# Supplementary Note: Stepwise substitutions in a nanobody directed at UDP-glucose

## Target, site and starting design

The target is listed as UDP-glucose, a label that here denotes a protein chain; its sequence resembles the nucleotide-binding domain of UDP-glucose 6-dehydrogenase, the enzyme that oxidizes UDP-glucose to UDP-glucuronic acid.

Target sequence: MAPVQVKKICCIGAGYVGGPTCAVIALKCPDIQVTIVDLNQARVDAWNSPDFALPIYEPGLVDVVKEARGRNLFFSTDVDKGIQEADLIFVSVNTPTKKSGVGAGLLLT

The binder is a nanobody, a single antibody domain that contacts its target through three loops (CDR1 to CDR3) and, here, part of its framework.

Starting design: DVQLQESGGGLVQAGGSLRLSCAASGSVLSMYLMGWWRQAPGKEREFVARISDDGIKRLADSVKGRFTISIDSAENTLALQMNRLKPEDTAVYYCFAIGSALYWGQGTQVTVSS

Both chains are numbered sequentially from their first residue. Every structure and outcome below was computed by a structure prediction model, and none was measured in an experiment.

The site on the target combined two kinds of surface. One was acidic, with D78 in a loop and D80 in the helix that also carries V79, I83 and Q84. The other was largely apolar, formed by I12, I89 and V91 on strands and L39 and V93 in loops, with D38 at its edge. In the starting model, binder residues R50 and R58 (CDR2) formed salt bridges with the acidic part. Y32 (CDR1), I98 and L102 (CDR3) lay against the apolar part. Framework residues W37 and F47 packed against the helix, and the backbone of R45 hydrogen-bonded to target Q84.

## Step 1: R50->Y

This step replaced the CDR2 arginine at position 50 of the starting design with tyrosine. The substitution was predicted to be strongly deleterious, and the starting design was kept. R50 had packed against target D80 and formed a salt bridge with it. The model did not place Y50 confidently, so its new contacts could not be read. Tyrosine is large enough to reach a neighbor but carries no positive charge, and the loss of charge pairing with D80 probably explains the result.

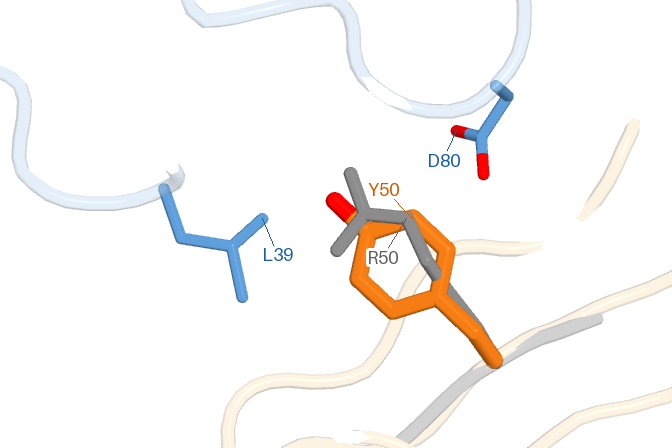
Close-up of R50->Y laid onto the earlier design's pose, with the old side chain in gray, the new one in orange, and target residues L39 and D80 in blue. Each close-up shows one of several predicted models, with close polar atoms joined by dashes; the description keeps to bonds found in a majority of the models.

## Step 2: Y32->F + S52->K

Two substitutions were made together on the starting design: Y32->F in CDR1 and S52->K in CDR2. The pair ranked far worse and was not carried forward. Y32 had hydrogen-bonded through its side chain to target D38 and to the backbone of L39, while its ring packed on L39 and V93. S52 had only grazed L39. Neither new residue was placed with confidence. Phenylalanine lacks the hydroxyl that tyrosine uses for hydrogen bonding, which may have contributed, but the added lysine could equally have been responsible.

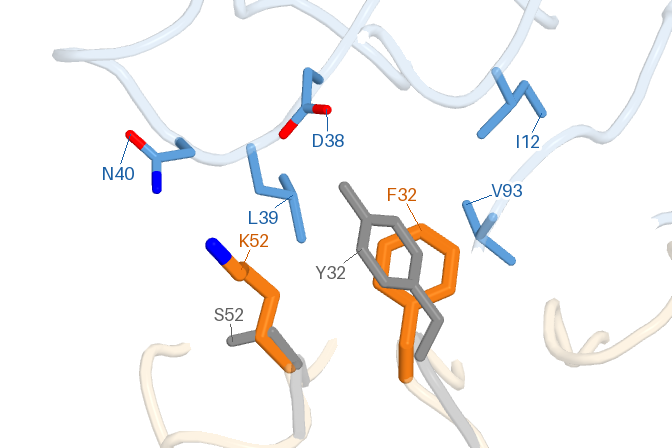
Close-up of Y32->F + S52->K laid onto the earlier design's pose, with target residues I12, D38, L39, N40 and V93.

## Step 3: Y32->V

Here the same CDR1 tyrosine was exchanged for valine, with no other change to the starting design. This too was predicted to be strongly deleterious, and the starting design remained the best design so far. The tyrosine's hydrogen bonds to D38 and L39 and its packing on L39 and V93 were the contacts at stake; V32 had no reliable placement. Valine is apolar but small and has no aromatic ring, so it probably could not cover the surface that tyrosine had covered.

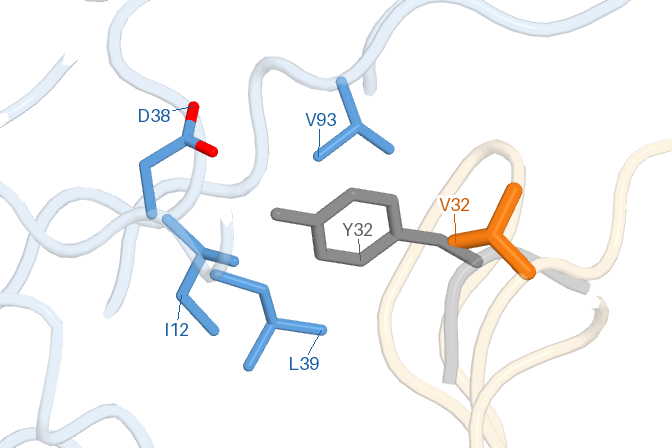
Close-up of Y32->V laid onto the earlier design's pose, with target residues I12, D38, L39 and V93.

## Step 4: R58->S

The second CDR2 arginine, at position 58 of the starting design, was replaced by serine. The variant ranked far worse and was set aside. R58 had formed salt bridges with both D78 and D80 of the target, whereas S58 was not modelled confidently enough to assign contacts. Serine is short and uncharged, so the likeliest reason is that nothing replaced the arginine's positive charge beside two acidic residues.

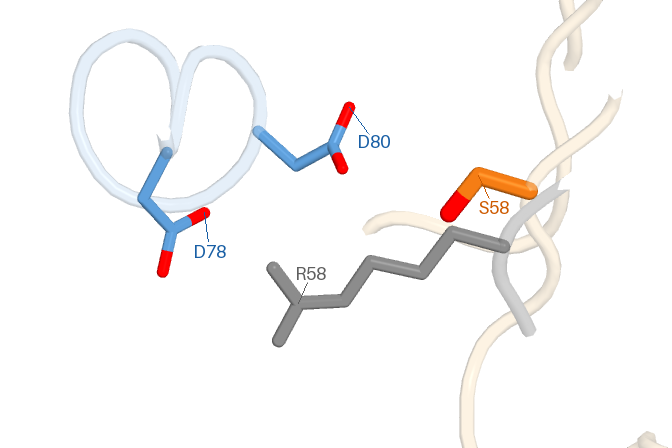
Close-up of R58->S, with target residues D78 and D80.

## Step 5: Y32->W + D53->R

Two substitutions were again combined on the starting design: Y32->W in CDR1 and D53->R in CDR2. Together they were predicted to be beneficial, and the double variant became the best design so far. W32 no longer made the tyrosine's hydrogen bonds, but it packed on I12 and D38 as well as L39 and V93. D53 had made no steady contact; R53 was modelled with a hydrogen bond to target N94. The larger aromatic surface of tryptophan plausibly suited this apolar patch, although the pairing leaves the share of each substitution unknown.

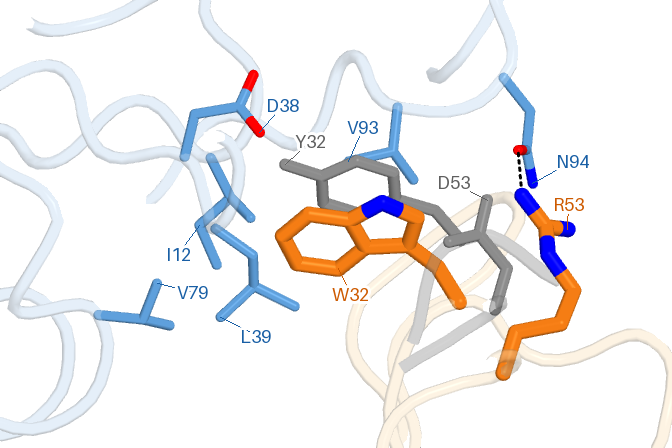
Close-up of Y32->W + D53->R, with target residues I12, D38, L39, V79, V93 and N94.

## Step 6: R58->L + L102->M

Starting now from the W32, R53 design, this step joined R58->L in CDR2 to L102->M in CDR3. The combination ranked far worse and was dropped. In the best design so far, R58 formed a salt bridge with target D80, and L102 packed on I89 and L107. Neither replacement was positioned reliably. Leucine cannot pair with an acidic residue, which offers a likely reason, but the methionine was not tested alone and may have added to the loss.

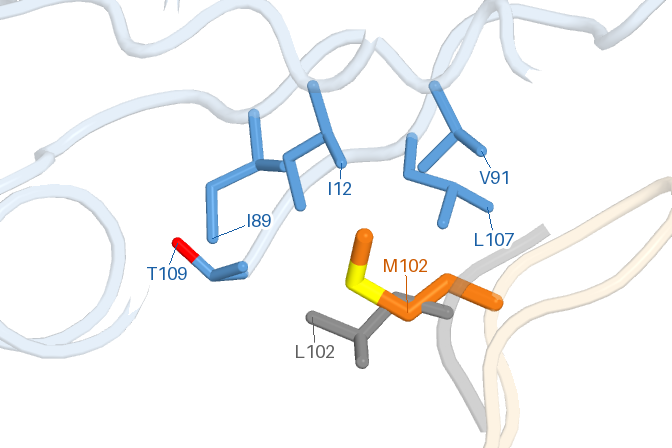
Close-up of L102->M laid onto the earlier design's pose, with target residues I12, I89, V91, L107 and T109.

## Step 7: G99->S

A single CDR3 substitution, G99->S, was applied to the best design so far. It was predicted to be beneficial and was carried forward, so the best design now held W32, R53 and S99. The contacts do not explain the gain: residue 99 lay at the margin of target V91 and V93, touching them only lightly, both before and after. One possibility is that serine made the loop less flexible than glycine did, an effect that a list of contacts would not show.

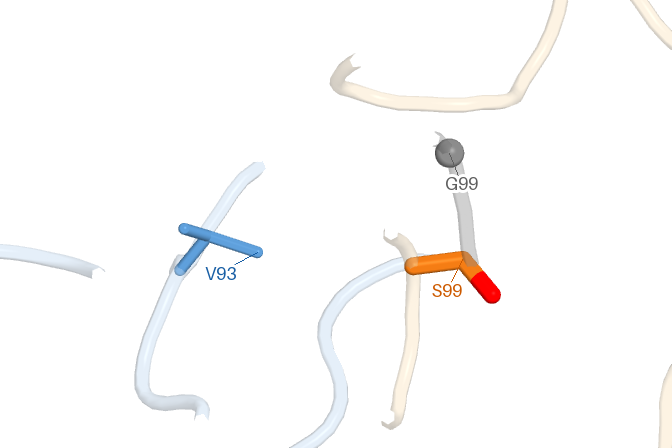
Close-up of G99->S, with target residue V93.

## Step 8: R50->P + R53->E

Two CDR2 positions were changed together in the best design so far, R50->P and R53->E. The outcome was strongly deleterious by prediction, and the design was left as it was. R50 still packed on D80 and held its salt bridge there, while R53 no longer had a steady target contact. Neither new side chain received a confident position. Proline removes the positive charge facing D80, which probably mattered, though the effect of the new glutamate cannot be separated from it.

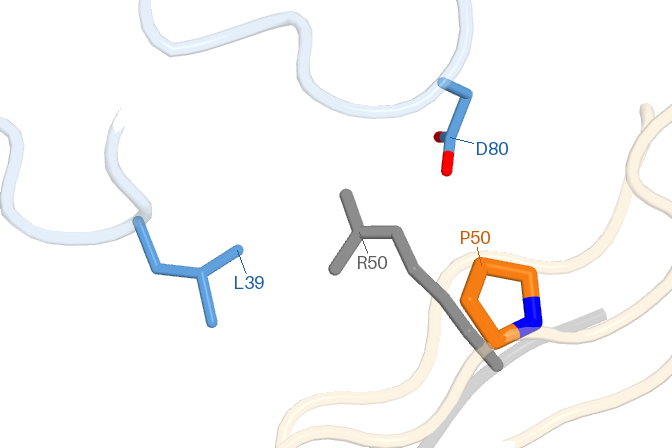
Close-up of R50->P laid onto the earlier design's pose, with target residues L39 and D80.

## Step 9: R58->S

The serine substitution at position 58 was repeated, this time on the improved design. It again ranked far worse, and R58 was retained. The arginine's salt bridge with target D80 was lost, and S58 made no steady contact with the target. The small, neutral side chain presumably left the acidic residue without a partner, and the other changes made since the start did not compensate.

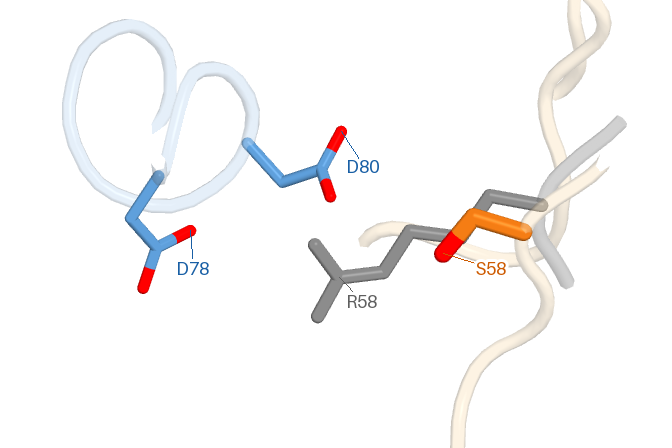
Close-up of R58->S on the improved design, with target residues D78 and D80.

## Step 10: S99->I

CDR3 residue S99 was replaced by isoleucine in the best design so far. The substitution was predicted to be neutral, and S99 was kept. Both side chains only skimmed target V91 and V93. The added apolar bulk gained no firmer contact, which is consistent with the unchanged ranking.

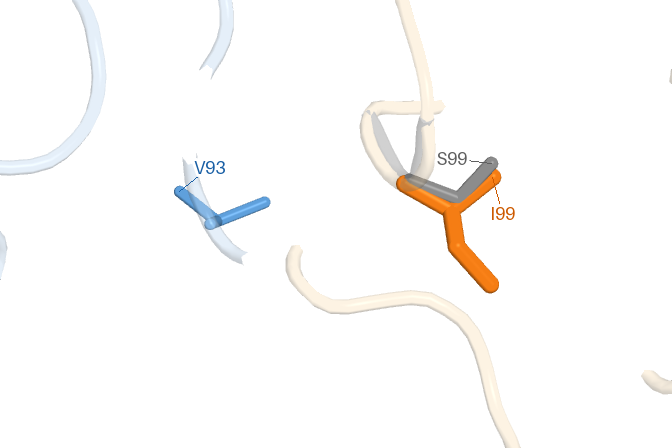
Close-up of S99->I, with the old binder laid onto the new pose and target residue V93 shown.

## Step 11: S30->L + L33->Y

This step altered two CDR1 residues of the best design so far, S30->L and L33->Y. The pair ranked far worse and was rejected. S30 had no steady contact with the target, and L33 lay only lightly against L39 and V79. Neither replacement could be placed confidently. Tyrosine is bulkier and more polar than leucine and may have fitted poorly, but the contacts do not settle which substitution did the harm.

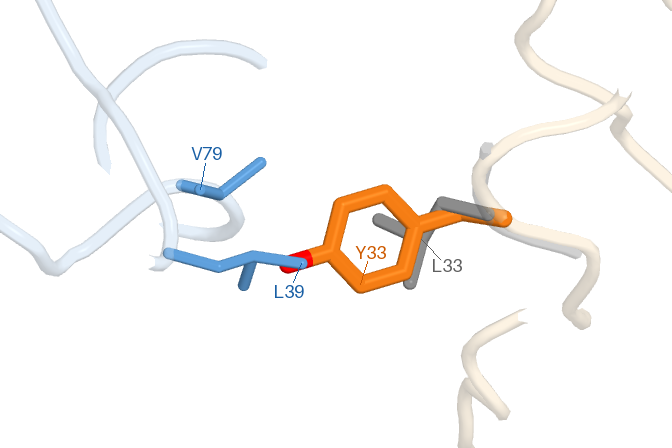
Close-up of L33->Y laid onto the earlier design's pose, with target residues L39 and V79.

## Step 12: R53->K + I98->M

R53->K in CDR2 and I98->M in CDR3 were introduced together into the best design so far. They were predicted to be strongly deleterious in combination, and neither was kept. R53 had no steady contact to lose, while I98 packed on target I12. The model gave no dependable position for K53 or M98. Methionine is apolar but longer and more flexible than isoleucine, so a poorer fit against I12 is a reasonable suspicion, not a demonstrated cause.

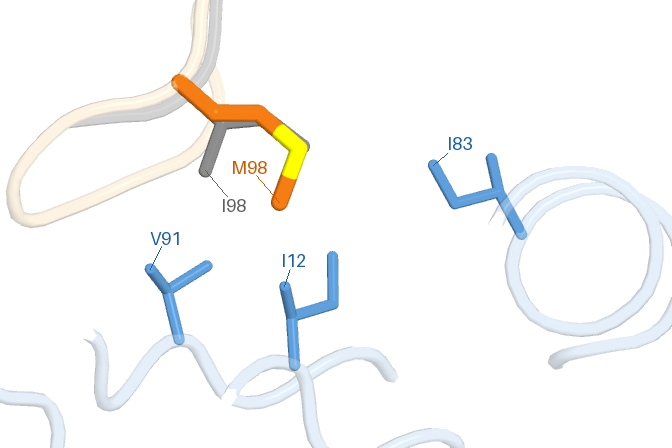
Close-up of I98->M laid onto the earlier design's pose, with target residues I12, I83 and V91.

## Step 13: S27->G + R58->V

The substitutions here were S27->G in CDR1 and R58->V in CDR2, both on the best design so far. The double variant ranked worse, and the design did not change. Residue 27 had no steady target contact as either serine or glycine. R58, by contrast, gave up its salt bridge with D80, and V58 formed no steady contact in its place. The loss of positive charge is the more likely reason, though the pair was not separated.

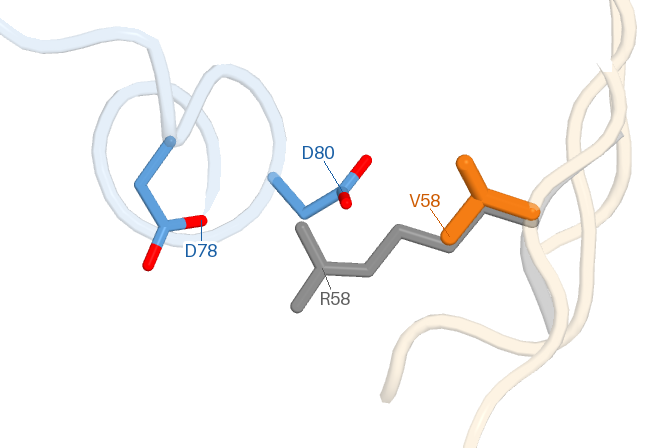
Close-up of R58->V, with target residues D78 and D80.

## Step 14: S99->Y

Position 99 in CDR3 was tested once more, with S99->Y on the best design so far. The prediction was neutral, and serine stayed. Y99 touched target V91 and V93 as lightly as S99 had. A large aromatic side chain thus found no firm packing here, suggesting that this position lay at the edge of the interface.

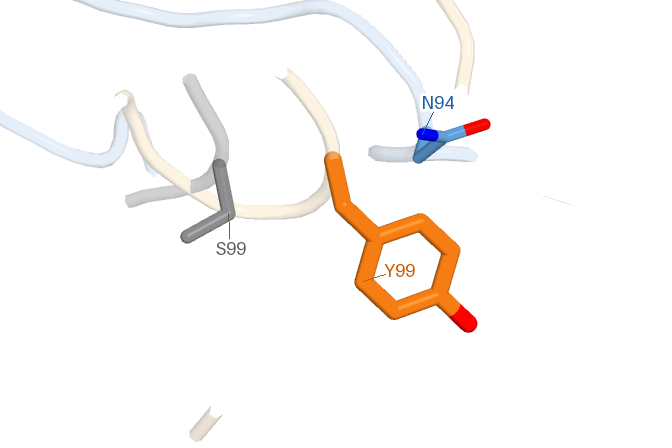
Close-up of S99->Y, with target residue N94.

## Step 15: R53->K

R53->K was now made alone in the best design so far. It ranked about the same, and R53 was retained. Neither the arginine nor the lysine held a steady contact with the target, and both are positively charged, so little change would be expected. This result also makes I98->M, not R53->K, the likelier source of the loss in step 12.

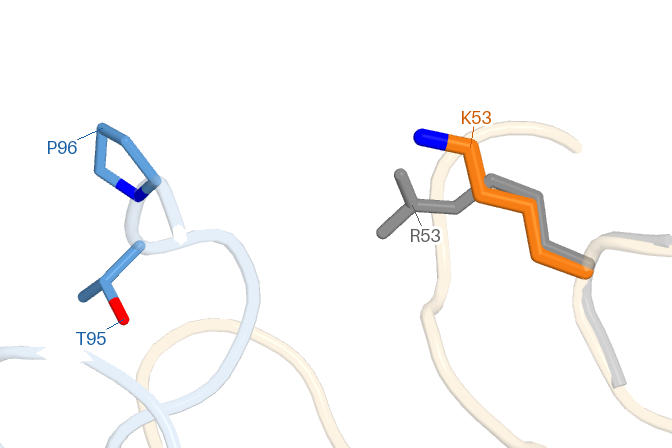
Close-up of R53->K, with target residues T95 and P96.

## Step 16: I98->L

CDR3 residue I98 was replaced by leucine, the only change to the best design so far. The substitution was predicted to be strongly deleterious, and I98 was kept. Isoleucine had packed on target I12; L98 had no confident placement. The two side chains are equally apolar and equal in size, differing only in where they branch, so the result suggests that shape mattered at this contact.

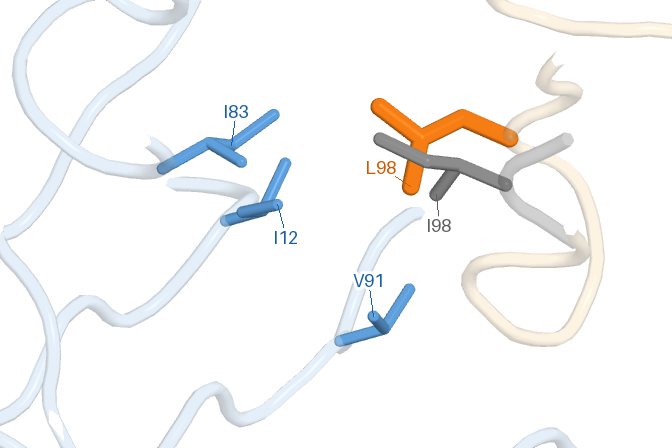
Close-up of I98->L, with target residues I12, I83 and V91.

## Step 17: I98->L + S99->H

The leucine at position 98 was tried again, now together with S99->H in the best design so far. This pair also ranked far worse and was discarded. The packing of I98 on I12 was again in question, S99 had offered only light contact with V91 and V93, and neither new residue was modelled reliably. Because I98->L had been strongly deleterious alone, it probably accounts for much of the loss; the effect of histidine remains unknown.

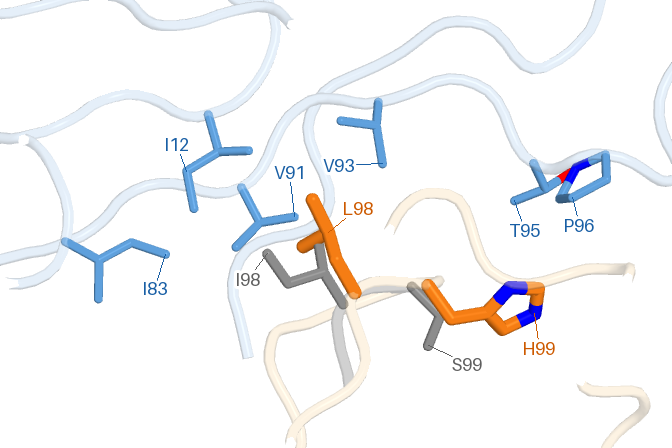
Close-up of I98->L + S99->H, with target residues I12, I83, V91, V93, T95 and P96.

## Step 18: R58->E + S100->V

R58->E in CDR2 was combined with S100->V in CDR3 on the best design so far. The outcome was predicted to be strongly deleterious, and both were rejected. The salt bridge from R58 to D80 disappeared, with E58 only grazing that residue. V100 lightly touched V91, as S100 had, and also N94. Placing a negative charge near acidic D80 should be repulsive, which probably explains much of the result, although the valine was not tested alone.

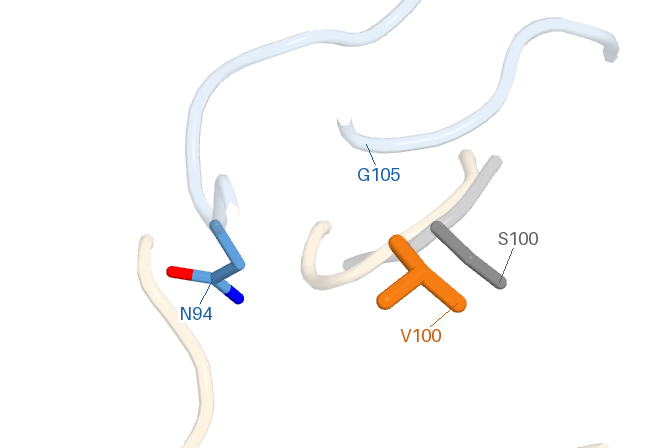
Close-up of S100->V, with target residues N94 and G105.

## Step 19: R50->N + A101->I

This step paired R50->N in CDR2 with A101->I in CDR3, both on the best design so far. The double variant ranked far worse, and the design stood unchanged. R50 had packed on D80 and formed a salt bridge with it, while A101 had made slight contact with V91. Neither new residue was placed with confidence. Asparagine is polar but uncharged and shorter than arginine, so it probably could not replace the charge pairing; the bulkier isoleucine may also have contributed.

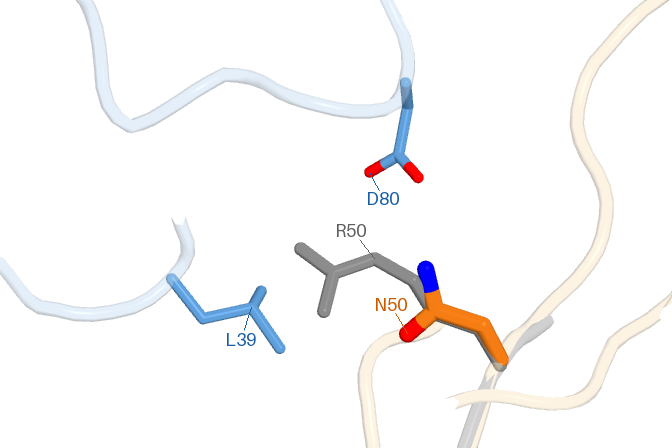
Close-up of R50->N laid onto the earlier design's pose, with target residues L39 and D80.

## Final design

The overall best was the design reached at step 7, which differed from the start by Y32->W, D53->R and G99->S. It was predicted to rank far better than the starting design, with moderate confidence in its modelled interface.

Final design: DVQLQESGGGLVQAGGSLRLSCAASGSVLSMWLMGWWRQAPGKEREFVARISRDGIKRLADSVKGRFTISIDSAENTLALQMNRLKPEDTAVYYCFAISSALYWGQGTQVTVSS

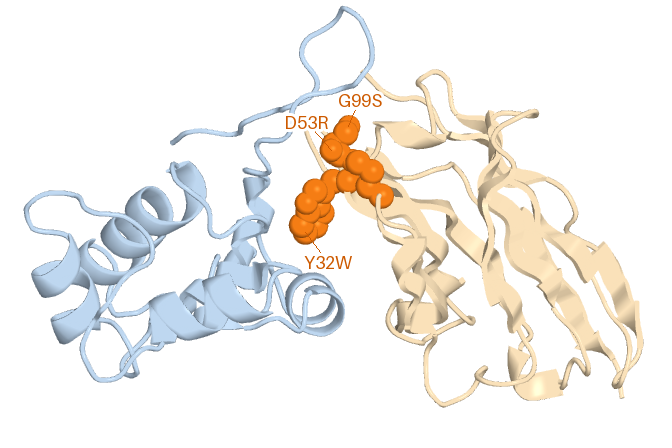
The whole final complex, with the target in pale blue, the binder in pale orange, and the side chains that differ from the start (W32, R53 and S99) as orange spheres.

## What this target wanted from a binder

The predictions favored two positively charged CDR2 side chains facing the acidic part of the target. R50 paired with D80, and tyrosine alone in its place was strongly deleterious; proline and asparagine also failed, though each came with a second substitution. R58 paired with D80 too, and serine alone failed there twice. Leucine, valine and glutamate at position 58 also ranked worse, again in pairs. Neutral or acidic residues were best avoided at both positions.

Against the apolar patch, the predictions favored a broad aromatic residue at position 32. Tryptophan packed across I12, L39 and V93 in the final model, but its benefit was never separated from that of D53->R. Valine alone was clearly unfavorable. Position 98 called for isoleucine against I12: leucine alone was strongly deleterious, and methionine probably was as well.

Other positions were more permissive. At position 53, arginine and lysine ranked alike. At position 99, serine improved on glycine, while isoleucine and tyrosine matched serine, so bulk there brought no further gain. The framework contacts of W37, R45 and F47 with the helix persisted in the final model, but they were never varied, so their importance is presumed, not tested. For a new binder, the predictions favor preserving the two arginines and the isoleucine first, then covering the apolar patch with a large aromatic side chain.